# Mutating a nanobody against an invasion protein

The target is an invasion protein from Hyphomicrobiales, possibly a single domain of it: MWRVGLSPRSALFLLVAAAVSPASLAPAQQPAPLTRPATPLPPGTSVAPAPAPLFPNGASSVVETFGDWTVDCRAAEGRKLCLLAQSQGDTRSGQRVFAIELRAPREGRSDGTILMPFGLKLENGAILKLDDKDLGQGVRFSTCVPAGCLLPVSFPKVATDAMTSATKLTVAALSLSSGEAVTFNVTLNGFSAALARAAQLGD

The starting nanobody, numbered sequentially like the target: QVQLAESGGGLVQPGGSLRLSCSASGGSGTIHYMGWYRQAPGKQRELVASIRRVGTEKTNYADSVKGRFTISRDNVEKRVYLEMNNLKPEDTAVYYCNAWTLWDDYWGQGTQVTVSS

Predicted complex (target, then binder):
């Protein structure tokens, strides 16, 4: 059954009482996301009053799928942001939920976030394996959100290079209730192409 | 932060068809799933259809709509469609678009679909 509490989680945000004031308020919703600033921009902006950078065909966003990975790029506030992503499971059917988002490489690193389901031993973190090779290094949970629990990750170039020639990345944590491993195999089918494309589009 | 805009609801006779559309804007993360839920008066909100937006396409349908409804995604824009064919009076409900990111899920305002002679 669906989470009804999502709205209340915005309880603080309820103060935003957002929903409350269908009447007046909450003006913050409208202007920021859709307005493209023209000239003049405030001082301290590094770029002259240009609109957000464009992608091929003049688009302000791009979605392209490579095997099991999708490159998702958008232009906002004068910057390009490109992610490559994969997800597994279906929250509606009660299947375990997993997702990974990585930013396009910057200075040889790809930073991102892994989402794993609730009910894990958070203090133990998760371990990563590349084609069944235990890397010996784990990642720590940072926080949980309505969709699951998050693990920030940062892959140096040597790791992403290895991933482009590997078949799977395995992410595993322990179930709180059973103590058994909860494992997700992240297929790397299409990863090399997606990583390269995200870097190209975010350039 | 993700904002969902729905369209396509309305009044239709039994056996008719409607096409719902939902587009997503805003937000800083990737939308991993989008879908449609519905709520008839006096009933709980229920899943109608969902579709994965990253990687290989994967769809899921409620048993009550299989074969009559089709969810699809735009491969370029953050948009999904629900083609509803052979509509029945029991399909009457408010239909809500839903989108899921790593951080939260988001809901549209809902669009009314009424199937009545």
């Amino acid at each position: 059954m669906w989470r009804v509490g999502l709205s209340p989680r915005s309880a603080l945000f309820l103060l935003v009482a957002a929903a409350v004031s269908p009447a007046s308020l909450a003006p913050a919703q409208q202007p920021a996301p859709l307005t493209r600033p023209a000239t003049p921009l405030p001082p301290g902006t590094s770029v002259a009053p240009a609109p957000a950078p464009l992608f091929p065909n003049g688009a302000s966003s791009v979605v392209e799928t490579f095997g099991d990975w999708t490159v998702d790029c958008r232009a906002a506030e004068g910057r390009k942001l490109c992610l490559l992503a994969q997800s597994q499971g279906d929250t509606r059917s009660g299947q375990r939920v997993f997702a990974i988002e990585l930013r396009a490489p910057r200075e040889g690193r790809s930073d991102g976030t892994i989402l794993m389901p609730f009910g894990l031993k958070l203090e133990n973190g998760a371990i990563l394996k590349l084609d069944d090779k235990d890397l010996g290094q784990g990642v720590r949970f940072s926080t949980c959100v309505p969709a699951g629990c998050l693990l920030p990750v940062s892959f140096p170039k040597v790791a992403t290079d290895a991933m482009t020639s590997a078949t799977k990345l395995t992410v595993a944590a322990l179930s709180l209730s059973s103590g058994e491993a909860v494992t997700f195999n992240v297929t790397l089918n299409g990863f090399s192409a997606a990583l390269a494309r995200a870097a190209q589009l975010g350039d | 932060q993700v904002q969902l805009a729905e369209s396509g609801g309305g009044l239709v006779q039994p056996g008719g068809s409607l096409r719902l559309s939902c587009s997503a804007s805003g937000g800083s993360g990737t939308i991993h799933y989008m879908g449609w839920y519905r709520q008839a008066p006096g009933k709980q909100r229920e899943l109608v259809a969902s579709i994965r937006r990253v990687g290989t396409e994967k769809t899921n349908y409620a048993d009550s709509v299989k074969g009559r409804f089709t969810i699809s995604r735009d491969n370029v824009e953050k948009r999904v469609y629900l083609e509803m064919n052979n509509l029945k009076p029991e399909d009457t409900a408010v239909y809500y678009c839903n989108a899921w990111t790593l951080w939260d899920d988001y809901w549209g305002q809902g669009t009314q679909v009424t199937v009545s002679s």

All structures and binding effects here are predicted, and none has been measured.

Design 1. We begin in the nanobody's CDR2 with V54→T. The valine rests against target T70, A85, Q86 and S87. The mutation is predicted to be neutral. The pose shifts, and threonine keeps most of the packing while hydrogen-bonding to S87, perhaps just repaying the cost of burying a hydroxyl.

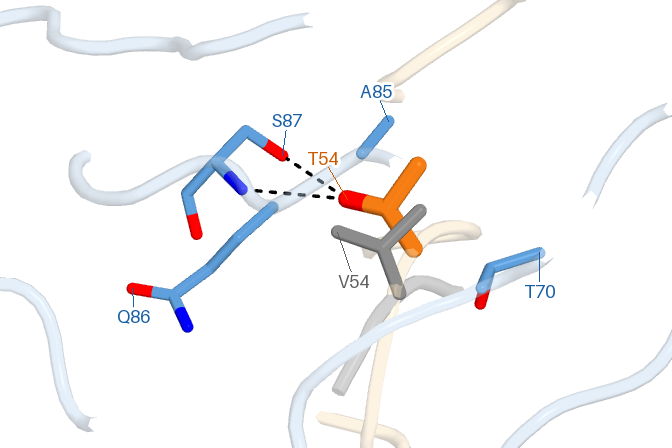
V54→T beside target T70, A85, Q86 and S87, with the old side chain gray, the new one orange and target residues blue. Here and below, any dashes link polar atoms that lie close in one sampled model; the text follows the consensus of the predictions, so the two can differ.

Design 2. In CDR1, Y33→F removes the hydroxyl from a tyrosine that hydrogen-bonds to the backbone of target G89. Computed binding holds steady. In a shifted pose, the ring leans on target T91, so the hydrogen bond seems dispensable.

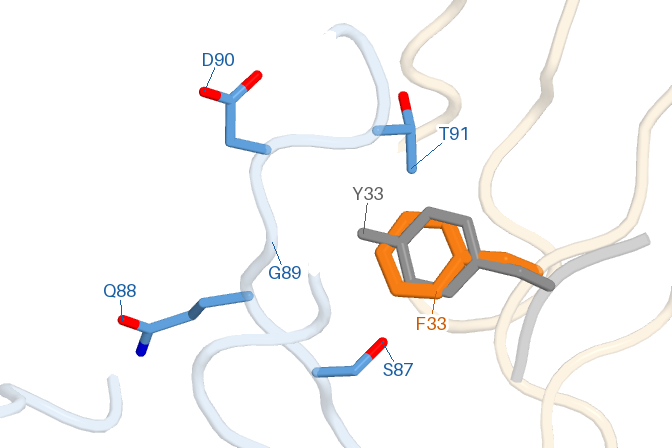
Y33→F near target G89, D90 and T91.

Design 3. Now Y33→D comes with T56→N in CDR2. The tyrosine bonds to target G89, while the threonine grazes target G67 and D68. This pair comes out far behind in the prediction. The aspartate only brushes target S87, and the asparagine finds no lasting partner. The nanobody shifts, losing the links from its G27 and K78 to target R74 and D72. Repulsion from target D90 may contribute, but we cannot separate the two mutations.

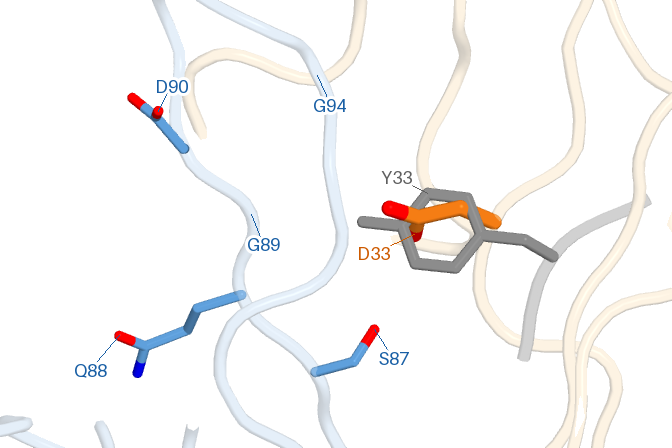
Y33→D near target S87, G89 and D90.

Design 4. R53→T shortens a CDR2 residue that only skims target T70. In silico, it performs about as well as the current lead, still the starting nanobody. The pose moves and threonine makes no consistent contact, suggesting that the arginine contributes little.

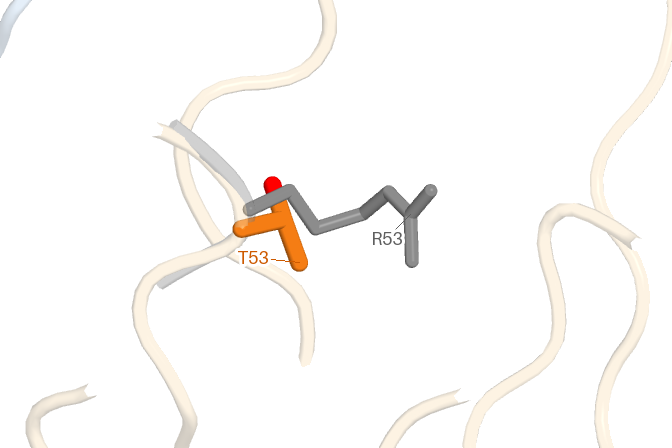
R53→T, with no target residue close enough to draw.

Design 5. G29→Y puts a ring in CDR1, where glycine lightly touches target D72, L83 and E101. Computed binding goes down sharply. Tyrosine does pack against target L81 and L83, but the pose changes and the salt bridge between nanobody K78 and target D72 disappears. The loop may need glycine's small size or flexibility.

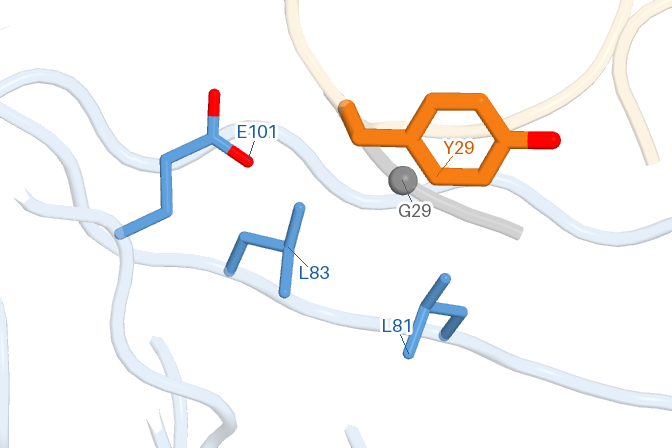
G29→Y beside target L81, L83 and E101.

Design 6. We move to CDR3 for W103→Y. The tryptophan makes glancing contacts with target R9, E101, V145, P146 and L150. The mutation comes out ahead in the prediction, giving us a new lead. As the pose adjusts, tyrosine settles against L150. The smaller ring probably fits this hydrophobic spot more snugly.

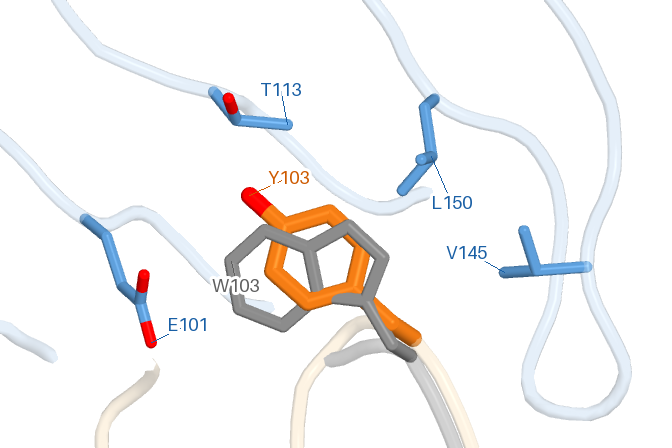
W103→Y near target E101, T113, V145 and L150.

Design 7. With Y103 in place, we revisit V54→T, where valine still lies against target T70, A85, Q86 and S87. The prediction is essentially unchanged. Threonine packs on T70 and A85 and again hydrogen-bonds to S87. Either small, branched side chain appears to fit.

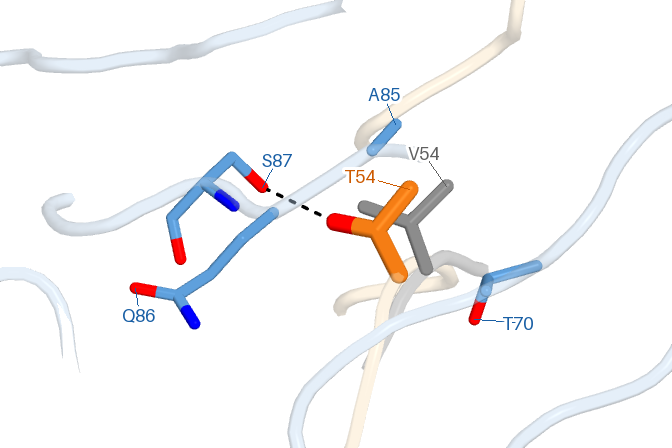
V54→T on the Y103 background, beside target T70, A85, Q86 and S87.

Design 8. R52→K and G55→A both alter CDR2. The arginine hydrogen-bonds to the backbone of target S87, and the glycine's backbone bonds to target T70. Together they underperform badly in silico, leaving no reliable pose to inspect. Lysine may not reproduce arginine's bonding geometry, or alanine may strain the turn; either could be responsible.

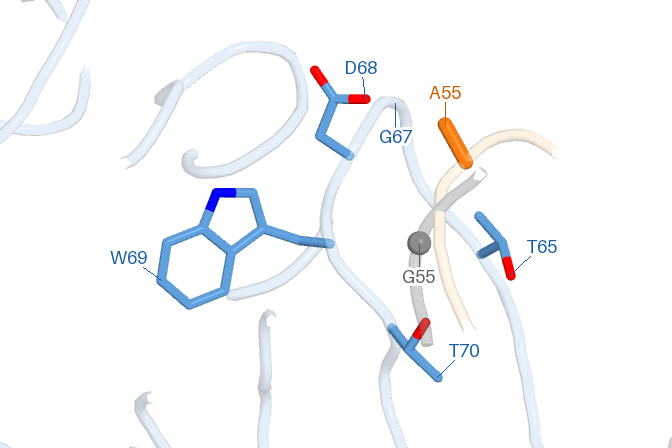
G55→A near target D68, W69 and T70.

Design 9. Next we combine Y33→F with G55→K, changing the residues that hydrogen-bond to target G89 and T70. The combination is predicted to be strongly deleterious, and its placement on the target is uncertain. Since Y33→F alone is tolerated in the starting nanobody, suspicion falls on losing G55, although that mutation is never tested alone.

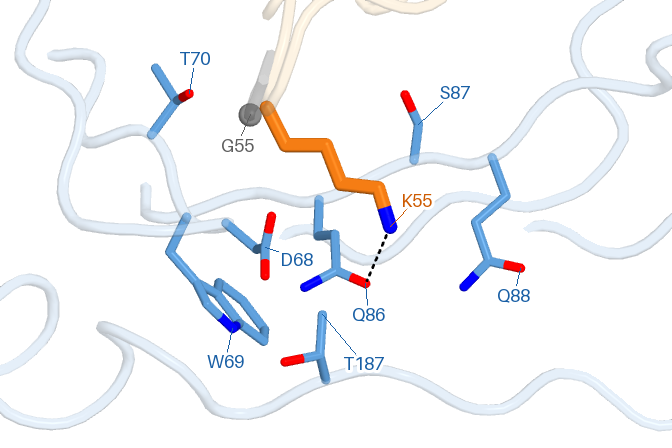
G55→K near target D68, W69, T70 and Q86.

Design 10. D105→N removes a negative charge from a CDR3 residue with no persistent target contact. Computed binding drops steeply, and no dependable pose emerges. The contacts do not explain this. The charge might support the loop's shape or attract target R92 from a distance.

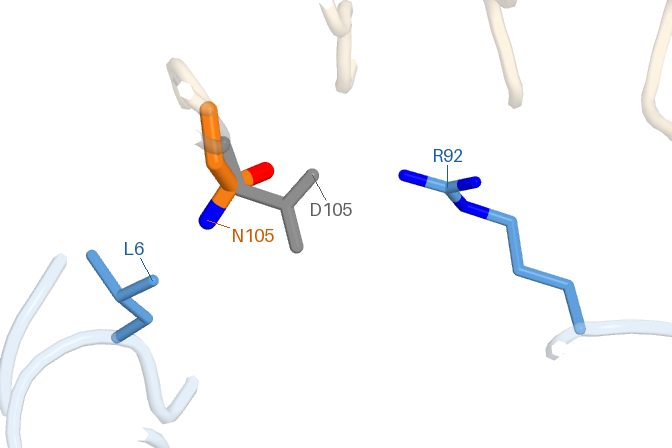
D105→N, laid onto the current lead's pose, with target L6 and R92.

Design 11. Y33→R offers a positive charge in place of the tyrosine bonded to target G89. It comes out level with the current lead. Arginine packs against target D90 and forms a salt bridge with it, while nanobody T56 gains a hydrogen bond to target D68. These gains may merely replace what tyrosine supplies, so we keep Y33.

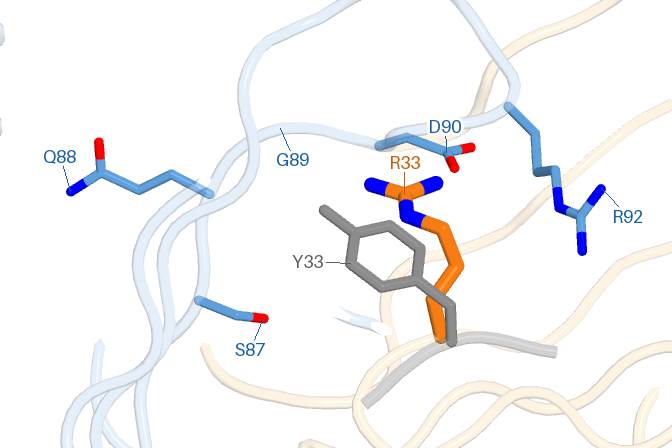
Y33→R near target G89, D90 and R92.

Design 12. Here V54→Y accompanies Y103→R. The valine sits on target T70, A85, Q86 and S87, and the tyrosine on target L150. The design falls far behind in the prediction. Y54 reaches target D72 and hydrogen-bonds to it, while nanobody T30 loses D72 in the shifted pose. R103 only brushes L150 and its neighbors. Crowding at 54 and lost hydrophobic packing at 103 are both plausible causes.

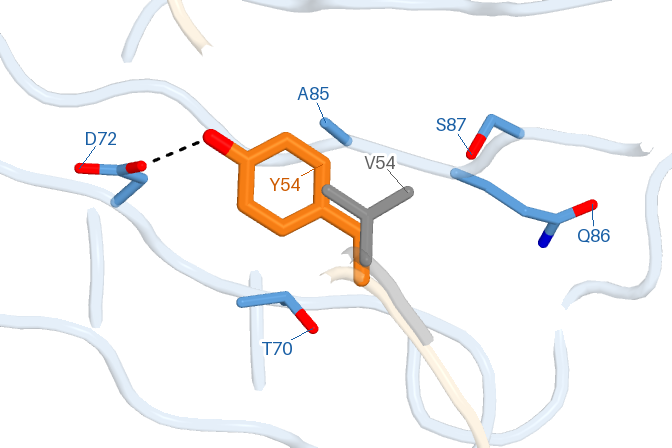
V54→Y beside target T70, D72, A85, Q86 and S87.

Design 13. Back in CDR1, T30→V swaps a hydroxyl for a methyl. The threonine packs against and hydrogen-bonds to target D72, and its backbone bonds to target E101. Computed binding goes up, and this becomes the current lead. Valine keeps the backbone bond and nestles among D72, L83, A85 and E101. Despite the flanking acids, the site seems to reward nonpolar packing on L83 and A85 more than the lost hydrogen bond.

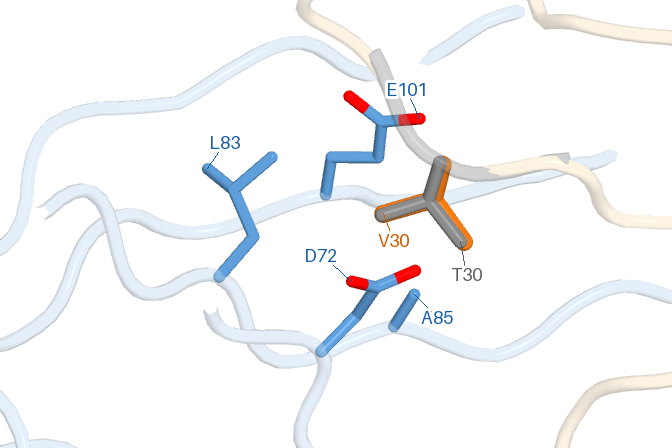
T30→V among target D72, L83, A85 and E101.

Design 14. We pair S28→I in CDR1 with N98→W at the base of CDR3. The serine lightly contacts target R74, L81 and L83, and the asparagine has no stable partner in the current lead. The pair outperforms that lead in silico, and we carry both forward. The backbone of I28 bonds to target R74, W98 packs against target R92, and framework N75 now meets target V63. Aromatic rings pair well with arginine, which may help, but neither mutation can be credited individually.

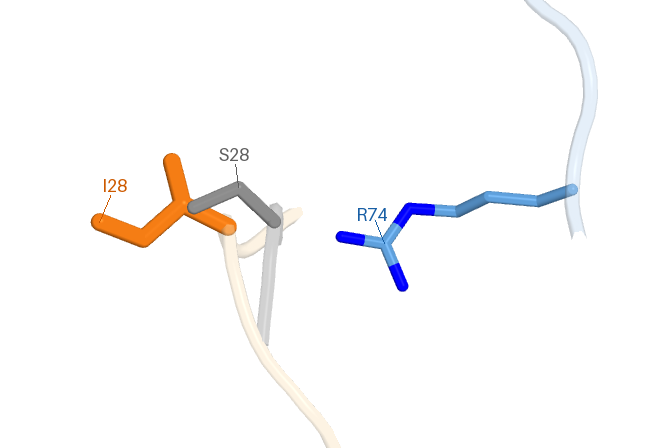
S28→I beside target R74.

Design 15. K58→H replaces a CDR2 lysine that hydrogen-bonds to target Q95. The mutation is predicted to be deleterious, so lysine stays. Histidine only grazes target G89, and nanobody N75 loses its contact with target V63. The shorter side chain probably cannot reach Q95.

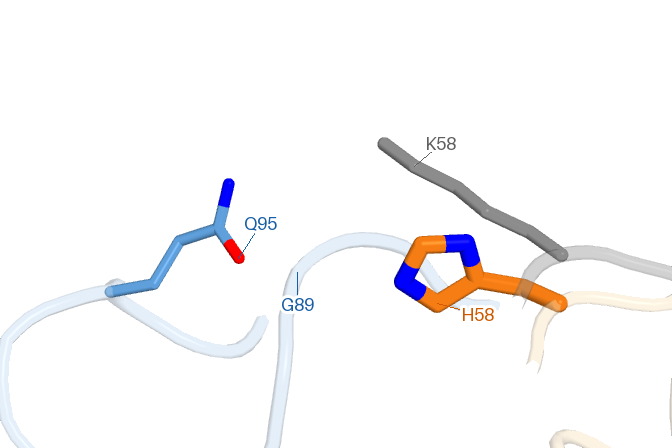
K58→H near target G89 and Q95.

The best overall is design 14, which carries S28→I, T30→V, N98→W and W103→Y. It comes out far ahead of the start in the prediction, with a confidently modelled interface.

Its sequence is: QVQLAESGGGLVQPGGSLRLSCSASGGIGVIHYMGWYRQAPGKQRELVASIRRVGTEKTNYADSVKGRFTISRDNVEKRVYLEMNNLKPEDTAVYYCWAWTLYDDYWGQGTQVTVSS

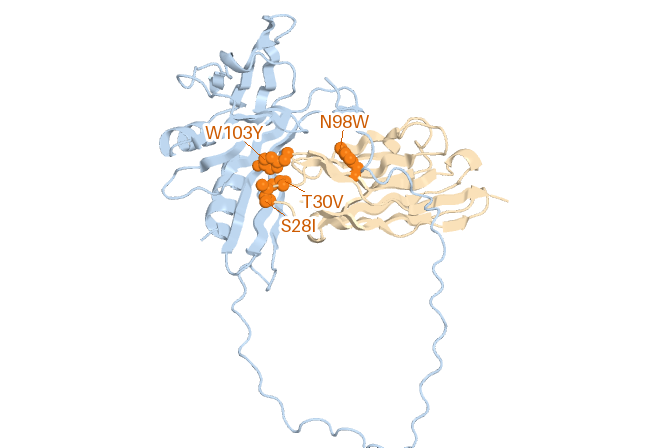
The final complex, with the target pale blue, the nanobody pale orange and the mutated side chains as orange spheres.

So what does this target want? The predictions favor close-fitting hydrophobic side chains on its strands: valine at nanobody position 30 against target L83 and A85, tyrosine at 103 against target L150, and valine or threonine at 54. Nanobody W100 and L102, never varied, cover the patch around target A99 and L115. Target R92 is met by nanobody Y37, L47 and W98, and in the final model by a salt bridge from D105, whose charge appears worth keeping.

Hydrogen bonds complete the modelled interface: the nanobody's backbone at 28 and 29 to target R74, H32 to target S87 and E101, R52 to target S87, G55 to target T70, and the long K58 to target Q95. Position 33 is more forgiving, accepting tyrosine, phenylalanine or arginine.

The predictions argue against a bulky ring at 29, asparagine at 105 and histidine at 58. With less certainty, because these mutations come in pairs, they also discourage replacing R52 or G55, or introducing aspartate at 33, asparagine at 56, tyrosine at 54 or arginine at 103.